# Shaping a nanobody interface against transaldolase

Target, a transaldolase from Desulfovibrionaceae: MQIFLEPMTIYEVSDALNYKLIDGVNLCSDLGDHDQSSFDETIIKIAKMINGPVFVSITGSTADEMLESARKTLKLGPNVVLKVKANLEGLKTLKTLSEQNINANMTSIENPVQAAMAVRANAKFVTISNKKTNTAECGRFELIKSTSQIFQTVDNKQHKTQIVVSGFESGLTGNNKVTEAIMAGADAISVSYDLLIRLAQNQ

Starting nanobody, numbered sequentially along its chain: DVQLVESGGGVVQPGGSLRLSCVASGYSFSNLFMGWYRQAPGKEREKVAHIYGGDYTDYADSAKGRFTISRDESKNTVYLQMNSLRPEDTAAYYCRAYSVLKKKFYWGQGTLVTVSS

In silico complex, binder last:
């Protein structure tokens, strides 16, 4: 079971590492300019601070644009893992990255078949949001569970693709949703600093 | 609350050195993320150096190779060693601390550094 931090500041990363609470960092939003550094400079610093994955989203509407974004993003650190959206252009991008032995995390999974396609393309991770969307065919627990069951039957001899669950609320409801995600078969959780500390402090 | 007291400023000739100190009190020093900023007359306050957990340090381009930030946990103190000082380094130097749990920045009163012949 791995724990990834969704930080609002680089200081949250440093503090979580001091407590040895996290295995990686999931950058879900632009961090504030708390130390007068660009976003790229902040990613470089985080990548040096942690011995684990740093998830960074790539941009672009086409696979060519996404690959150019990937090229630039990978320069930020050897432990940077690209987040690629689960759509047709993202699957094309993932296939090309896999052919180059580049680790990726396919995000915005809406059904278990999308997750299976990511496994076949040798994704290292898939990410399911615990936050319900209007386009979801099933509940978030059922999506996580179905994806976990499909992964148990898919033979990926090169890598075991891990299920990351993100999008937890920071409040008391978030604690319960983390437990549900783990019981549904999540291999990792991605949580805010406030939720991380609440989970660790038995409060 | 956190209190920060800077010292070590003064007047120095170009090429000289100064060591600034910032003593923190009122909160556990090990939980504070420390940095140095400066403000020259008529200019905006700018980053000089930060120190993070695991002794990772970060410098503004103007400070790289000349300034060194360090900390001493036993004295609750962060330092800025400034070498090869130039007239453009003349400024008020401020210590800053950040507490993740309180989500708050704290500033010292500043110490003046004047580099002139």
């Amino acid at each position: 079971m791995q724990i990834f931090l969704e930080p609002m500041t680089i200081y949250e990363v440093s503090d979580a590492l001091n407590y040895k609470l996290i295995d990686g960092v999931n950058l879900c939003s632009d961090l504030g300019d708390h130390d007068q550094s660009s976003f790229d400079e902040t990613i470089i610093k985080i990548a040096k601070m942690i011995n684990g994955p740093v998830f960074v989203s790539i941009t672009g509407s086409t696979a060519d644009e996404m690959l150019e974004s990937a090229r630039k993003t990978l320069k930020l650190g050897p432990n940077v893992v690209l987040k690629v959206k689960a759509n047709l252009e993202g699957l094309k991008t993932l296939k090309t990255l896999s052919e180059q032995n580049i680790n990726a995390n396919m995000t915005s999974i809406e059904n278990p078949v999308q997750a299976a396609m990511a496994v076949r393309a040798n994704a290292k991770f898939v990410t399911i949001s615990n936050k319900k969307t209007n386009t979801a065919e099933c509940g978030r627990f059922e999506l996580i569970k179905s994806t976990s069951q499909i992964f148990q039957t898919v033979d990926n001899k090169q890598h075991k693709t891990q299920i990351v669950v993100s999008g937890f609320e920071s409040g008391l409801t978030g604690n319960n949703k983390v437990t549900e995600a783990i019981m549904a078969g999540a291999d990792a959780i991605s949580v805010s600093y406030d939720l991380l500390i609440r989970l660790a402090q038995n409060q | 609350d956190v209190q920060l007291v800077e010292s070590g400023g003064g007047v120095v000739q170009p090429g000289g050195s100064l060591r600034l100190s910032c003593v923190a009190s009122g909160y556990s020093f090990s939980n504070l993320f420390m940095g140095w900023y400066r403000q020259a007359p008529g200019k905006e306050r700018e980053k000089v150096a930060h120190i993070y957990g695991g002794d990772y340090t970060d410098y503004a381009d103007s400070a790289k190779g000349r300034f060194t930030i360090s900390r001493d946990e036993s004295k609750n103190t962060v330092y800025l060693q400034m070498n090869s000082l130039r007239p453009e380094d003349t400024a008020a130097y401020y210590c800053r601390a950040y507490s993740v749990l309180k989500k708050k920045f704290y500033w010292g009163q500043g110490t003046l550094v004047t580099v002139s012949s």

All structures and changes in binding described here are computed predictions, not laboratory measurements.

## The CDR2 tyrosine and the target's Ile10, Tyr11 and Asp35

Trial 1 makes the substitutions Y52K and Y56F in CDR2 of the nanobody, and the variant ranks far worse than the starting design. Before the change, binder Tyr52 rests against the helical target residues Ile10 and Tyr11 and hydrogen bonds to Asp35 in a target loop. Binder Tyr56 lies along target Lys45 and Lys48. The variant cannot be placed reliably on the target, so its contacts are unknown. Lysine could in principle pair with an aspartate, but it lacks the flat face that a ring offers for packing. That is one possible cause, although this trial cannot separate the substitutions. The starting sequence remains the working design.

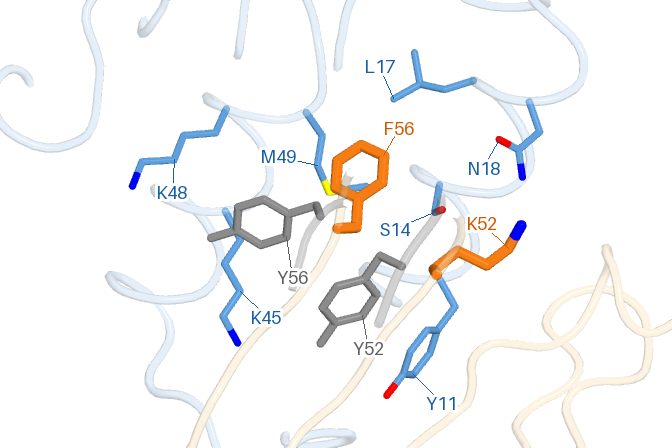
Y52K and Y56F, laid onto the earlier design's pose, are shown with old side chains in gray, new ones in orange and target residues, including Tyr11, Lys45 and Lys48, in blue. These views use one predicted model apiece and draw its polar contacts as dashes; the discussion ignores those that don't recur across predictions.

Trial 2 combines Y52S with F105W in CDR3, and the predicted effect is strongly negative. Serine keeps a hydroxyl at position 52 but holds it close to the backbone, probably too far back to stand in for the tyrosine's. Tryptophan enlarges binder Phe105, which sits against target His34. No dependable model of the complex emerges, and either change could contribute.

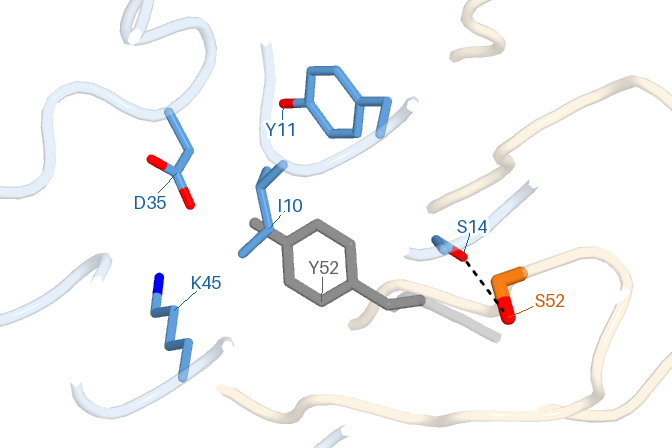
Y52S is shown with target Ile10, Tyr11, Ser14, Asp35 and Lys45.

Trial 3 makes Y52D alone, giving what is expected to be a much weaker binder. The binding geometry is again uncertain, but here the loss belongs to position 52. Aspartate removes the ring that meets target Ile10 and Tyr11. It would also put a negative charge near target Asp35, the tyrosine's hydrogen-bond partner. Lost packing and charge repulsion are both plausible causes.

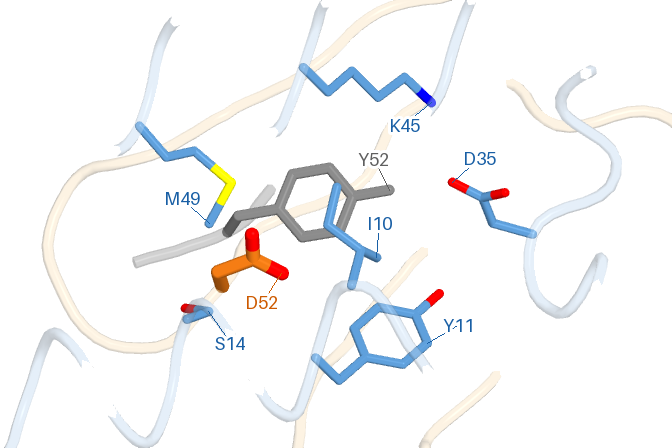
Y52D appears among target residues including Ile10, Tyr11 and Asp35.

Trial 4 pairs Y52P with D58L, also in CDR2, and ranks far worse. Proline has neither an aromatic ring nor a hydroxyl, and it restricts the loop's backbone. Leucine cannot form the salt bridge that binder Asp58 makes with target Lys45. With no trustworthy pose and both positions changed, the loss cannot be divided between them. The working design is still the starting sequence.

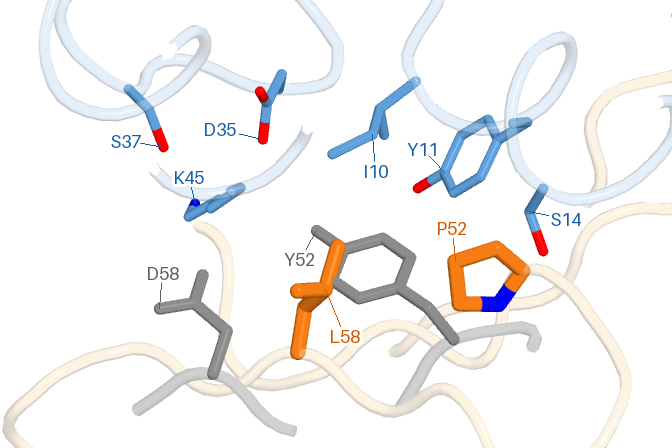
Y52P and D58L are drawn with target residues including Tyr11, Asp35, Ser37 and Lys45.

## Side chains along the target's Tyr11 helix

Trial 5 introduces V100I in CDR3, and the variant ranks better. Binder Val100 nestles against target Tyr11, Glu12, Asp15 and Tyr193, and isoleucine touches the same residues. Both side chains are hydrophobic and branch at the beta carbon, but isoleucine is longer by a carbon and may fill the space more snugly. The contacts alone do not explain the gain, since no new partner appears and neighboring binder Leu101 loses its contact with target Tyr193. V100I enters the working design.

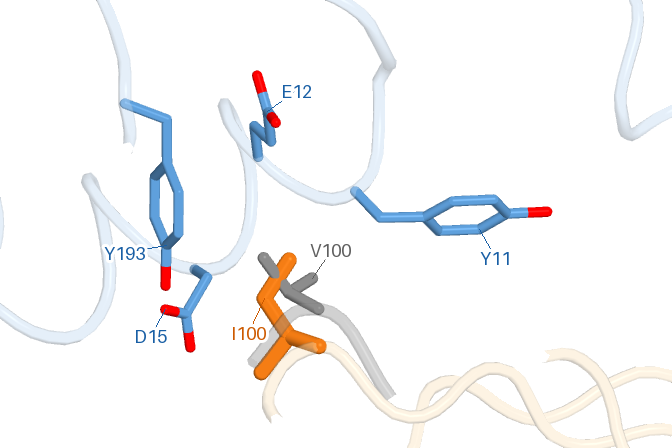
V100I is shown with target Tyr11, Glu12, Asp15 and Tyr193.

Trial 6 replaces adjacent CDR2 glycines through G53S and G54L, with a positive predicted effect. Binder Gly53 offers only a backbone hydrogen bond to target Ser14. Serine keeps that bond, adds hydrogen bonds to the backbone and side chain of Ser14, and fits against both Ser14 and target Asn18. A small hydroxyl side chain is a natural match for this polar stretch of helix.

Position 54 stays peripheral: the glycine grazes target Asn18, and the leucine only brushes Leu17 and Asn18. Binder Tyr52 also gains contact with target Met49. The new bonds make the serine a tempting explanation, but replacing either glycine could also stiffen the loop, and neither substitution is tested alone. Both are carried forward.

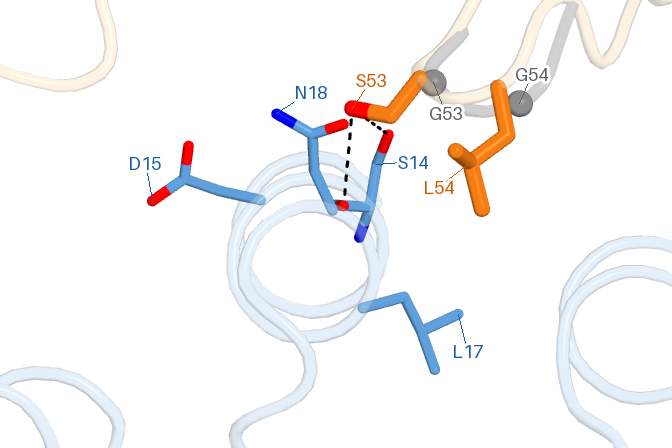
G53S and G54L appear beside target Ser14, Asp15, Leu17 and Asn18.

## Charge pairs and the target's His34 loop

Trial 7 makes D58L on its own, and the result is expected to be a much weaker binder than the working design. Binder Asp58 lies against target Lys45 and forms a salt bridge with it. Leucine has a similar branched shape but no charge, and the variant has no well-defined position on the target. The likely lesson is that this site needs the charge as well as the shape. The substitution is dropped.

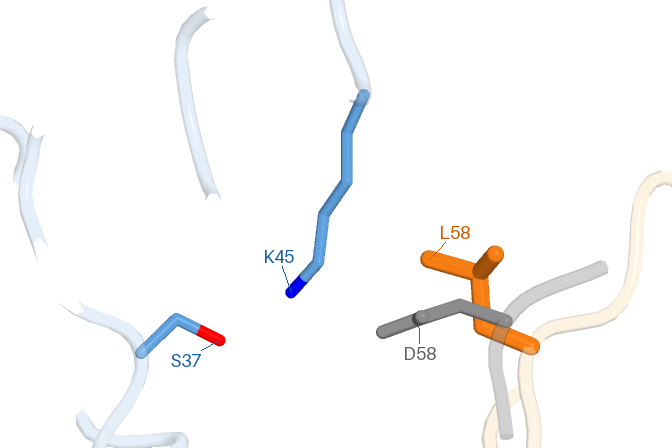
D58L is shown with target Ser37 and Lys45.

Trial 8, F105Y in CDR3, ranks worse. In the working design, binder Phe105 contacts target Tyr11 and His34. Tyrosine preserves that packing and adds hydrogen bonds to the backbone and side chain of His34, so the contacts do not account for the decline. One possibility is that the hydroxyl gives up as much in leaving water as it gains at the interface, or more. Extra hydrogen bonds do not guarantee a better design, and Phe105 stays.

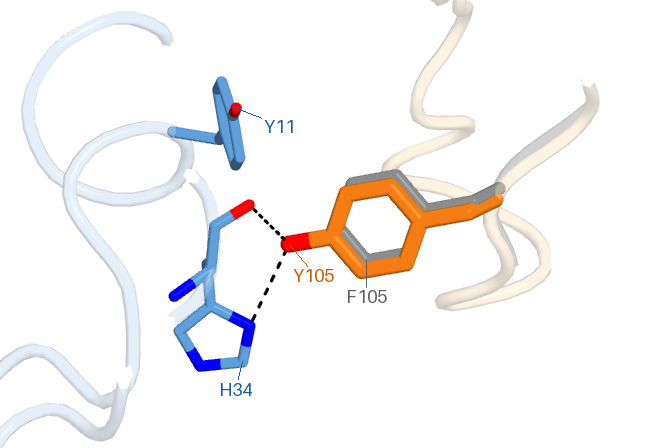
F105Y is drawn alongside target Tyr11 and His34.

In trial 9, R96Y and I100M change CDR3 together, and the predicted effect is large and negative. Binder Arg96 hydrogen bonds to target Tyr11 and the backbone of His34, and forms a salt bridge with Asp35, so it spans the target's helix and loop. Tyrosine cannot supply that positive charge. Methionine, meanwhile, replaces the branched binder Ile100 with a longer, more flexible chain. The modelled complex is too uncertain to read, and either substitution could be responsible. Neither is kept.

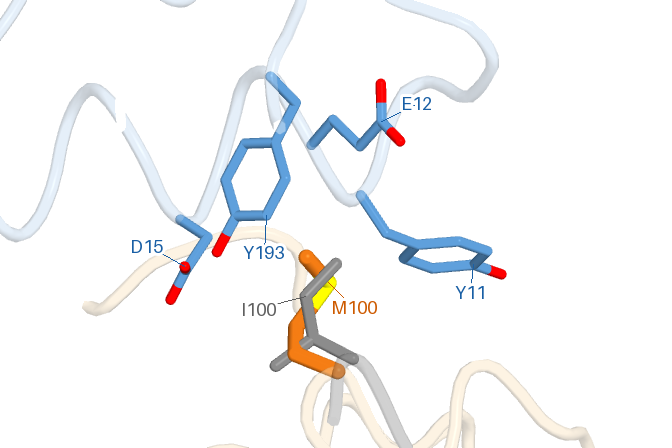
I100M is shown with target Tyr11, Glu12, Asp15 and Tyr193.

Trial 10 makes D58Y in CDR2 and ranks far worse. The tyrosine still lies against target Lys45, but the salt bridge is gone, and nearby contacts shift. Framework Lys47 of the binder loses its hydrogen bonds to target Gln36 and Ser37. Binder His50 trades contact with target Asp35 for Tyr11, while binder Tyr52 gains hydrogen bonds to target Ser14 and Lys45. Together with D58L, this suggests that uncharged bulk cannot replace the charge pair, which may also help seat the binder against the target loop. The working design keeps Asp58.

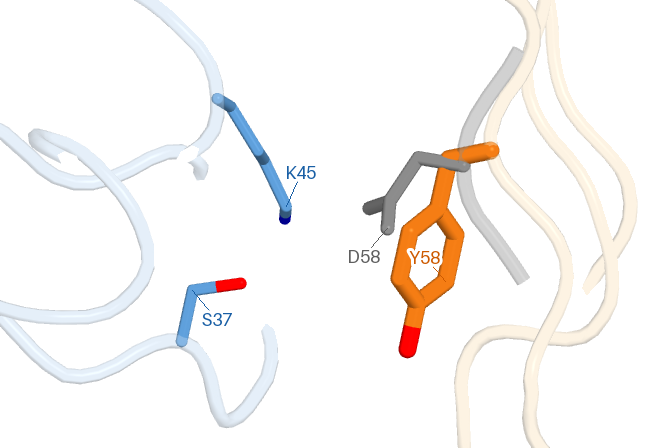
D58Y appears with target Ser37 and Lys45.

Trial 11 combines Y52I and D58K in CDR2, and a much weaker binder is expected. By now binder Tyr52 touches target Ile10, Tyr11, Ser14 and Met49 while hydrogen bonding to Asp35. Isoleucine is hydrophobic but has neither the ring nor the hydroxyl. Lysine at position 58 reverses the charge facing target Lys45, which would turn attraction into repulsion. Both readings agree with earlier trials, but there is no reliable pose to check them against, and the pair is discarded.

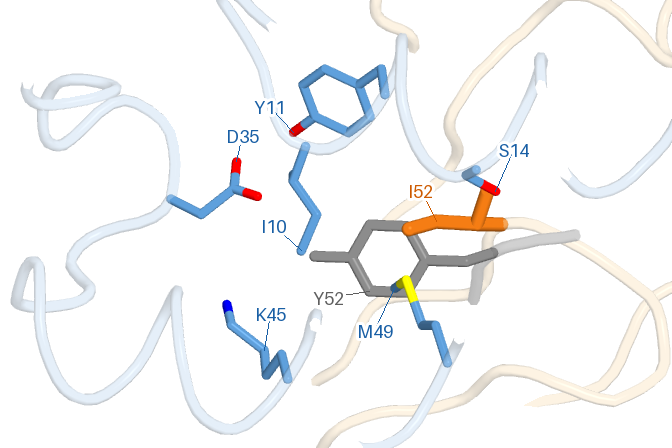
Y52I, laid onto the earlier design's pose, is shown with target residues including Ile10, Tyr11, Asp35 and Met49.

For trial 12, K103T in CDR3, the predicted effect is strongly negative. Binder Lys103 forms a salt bridge with Asp194 on a target helix, whereas the short, neutral threonine makes no lasting contact with the target. Elsewhere, binder Tyr56 loses its packing against target Lys48 and gains a hydrogen bond to the backbone of Met49. The missing charge pair is the simplest explanation, suggesting that a residue can matter greatly without broad packing. Lys103 is retained.

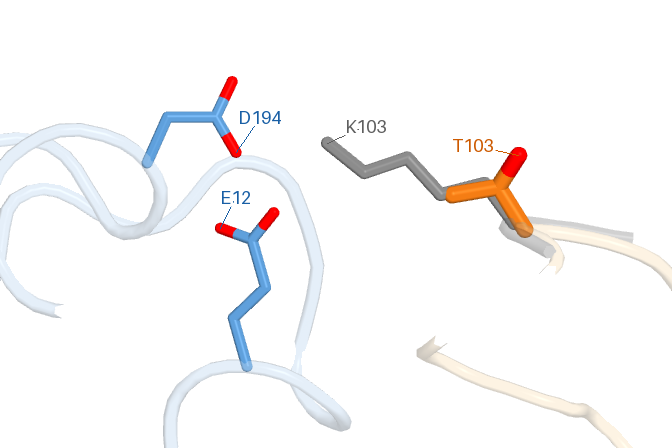
K103T is drawn with target Glu12 and Asp194.

## The Tyr11 patch and its surroundings

Trial 13 brings together S53T in CDR2 and Y98I in CDR3, and it ranks far worse. Threonine keeps the hydroxyl of binder Ser53, but its extra methyl group might crowd the close fit with target Ser14. Isoleucine removes the ring that binder Tyr98 sets against target Tyr11. The prediction settles on no convincing arrangement, so both explanations remain conjecture. The working design is unchanged.

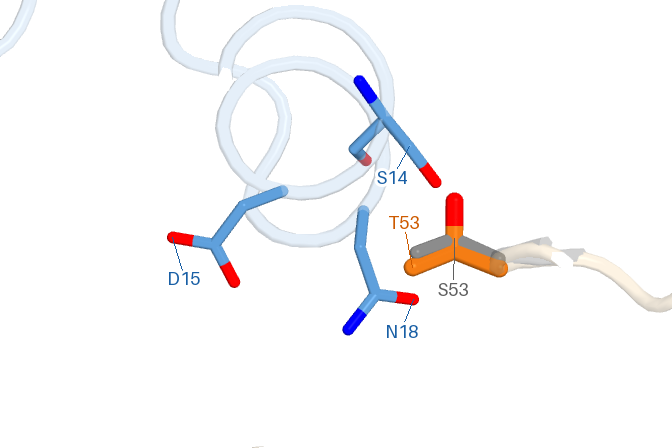
S53T, laid onto the earlier design's pose, appears with target Ser14, Asp15 and Asn18.

Trial 14 pairs N31R in CDR1 with Y56F in CDR2, and the variant is expected to be a stronger binder. Binder Asn31 only skims target Tyr19. The longer arginine lies against Tyr19, forms a salt bridge with target Asp15 and hydrogen bonds to target Tyr193. Its reach and positive charge suit an acidic residue with tyrosines nearby.

At position 56, phenylalanine keeps the tyrosine's packing against target Lys48 and Met49, while binder Tyr52 loses its contact with Met49. The new contacts belong to the arginine, but no variant isolates its contribution. Because Y56F is tolerated here, Y52K becomes the likelier cause of the loss in trial 1. Both N31R and Y56F join the working design.

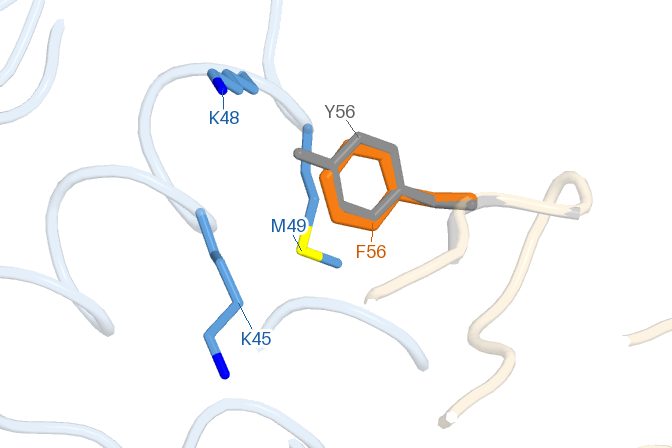
Y56F is shown with target Lys45, Lys48 and Met49.

Trial 15, F105L in CDR3, ranks about the same. Binder Phe105 touches target Tyr11 in the working design, and leucine holds no consistent contact with the target. The ring's packing therefore seems to add little. This fits the idea that F105Y suffers from its added hydroxyl, since it loses none of the ring's contacts. With no improvement, F105L is not adopted.

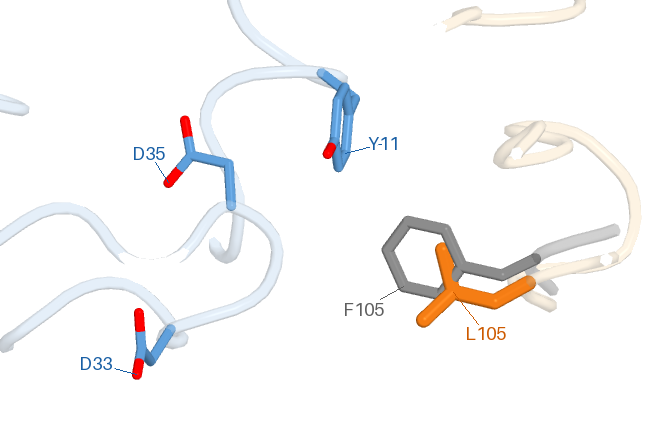
F105L is drawn with target Tyr11, Asp33 and Asp35.

## The interface as a whole

The best design overall carries N31R, G53S, G54L, Y56F and V100I. It ranks far better than the starting nanobody, and its interface is predicted with confidence.

Final sequence: DVQLVESGGGVVQPGGSLRLSCVASGYSFSRLFMGWYRQAPGKEREKVAHIYSLDFTDYADSAKGRFTISRDESKNTVYLQMNSLRPEDTAAYYCRAYSILKKKFYWGQGTLVTVSS

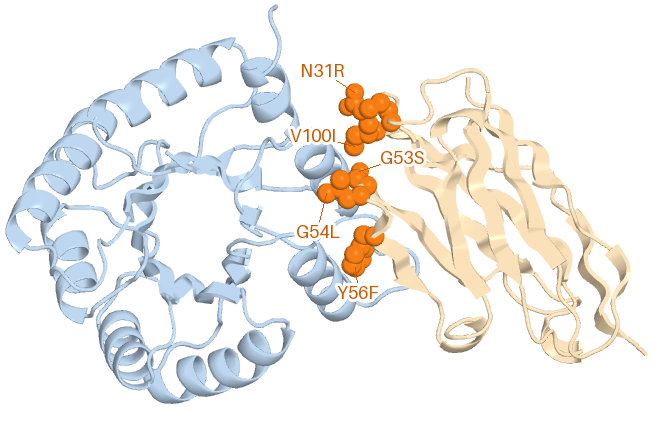
The whole final complex is shown with the target in pale blue, the binder in pale orange and the side chains that differ from the start as orange spheres.

The predictions favor a binder that surrounds target Tyr11 with aromatic and hydrophobic side chains, here Phe33, Tyr52, Tyr98 and Ile100. Tyrosine suits position 52, where it also hydrogen bonds to target Asp35, and isoleucine is preferred to valine at 100. Around this patch, they favor complementary charges: binder Asp58 opposite target Lys45, and binder Lys103 opposite target Asp194. Single substitutions support the choices at 52, 58, 100 and 103.

Paired substitutions give less direct support for arginine at binder positions 31 and 96, facing target Asp15 and Asp35 respectively. The same caution applies to serine at 53 beside target Ser14, leucine at 54, phenylalanine at 56 against target Lys48 and Met49, and tyrosine at 98. Binder Phe33, Arg45, Lys47 and His50 contact the target in the model but are never varied.

The predictions argue against replacing the tyrosine at binder position 52, neutralizing the charges at 58 or 103, and adding a hydroxyl to the ring at 105, where phenylalanine and leucine do about equally well. They favor keeping the existing salt bridges and the rings at 52 and 98, while extending small side chains toward matching partners on the target's helices.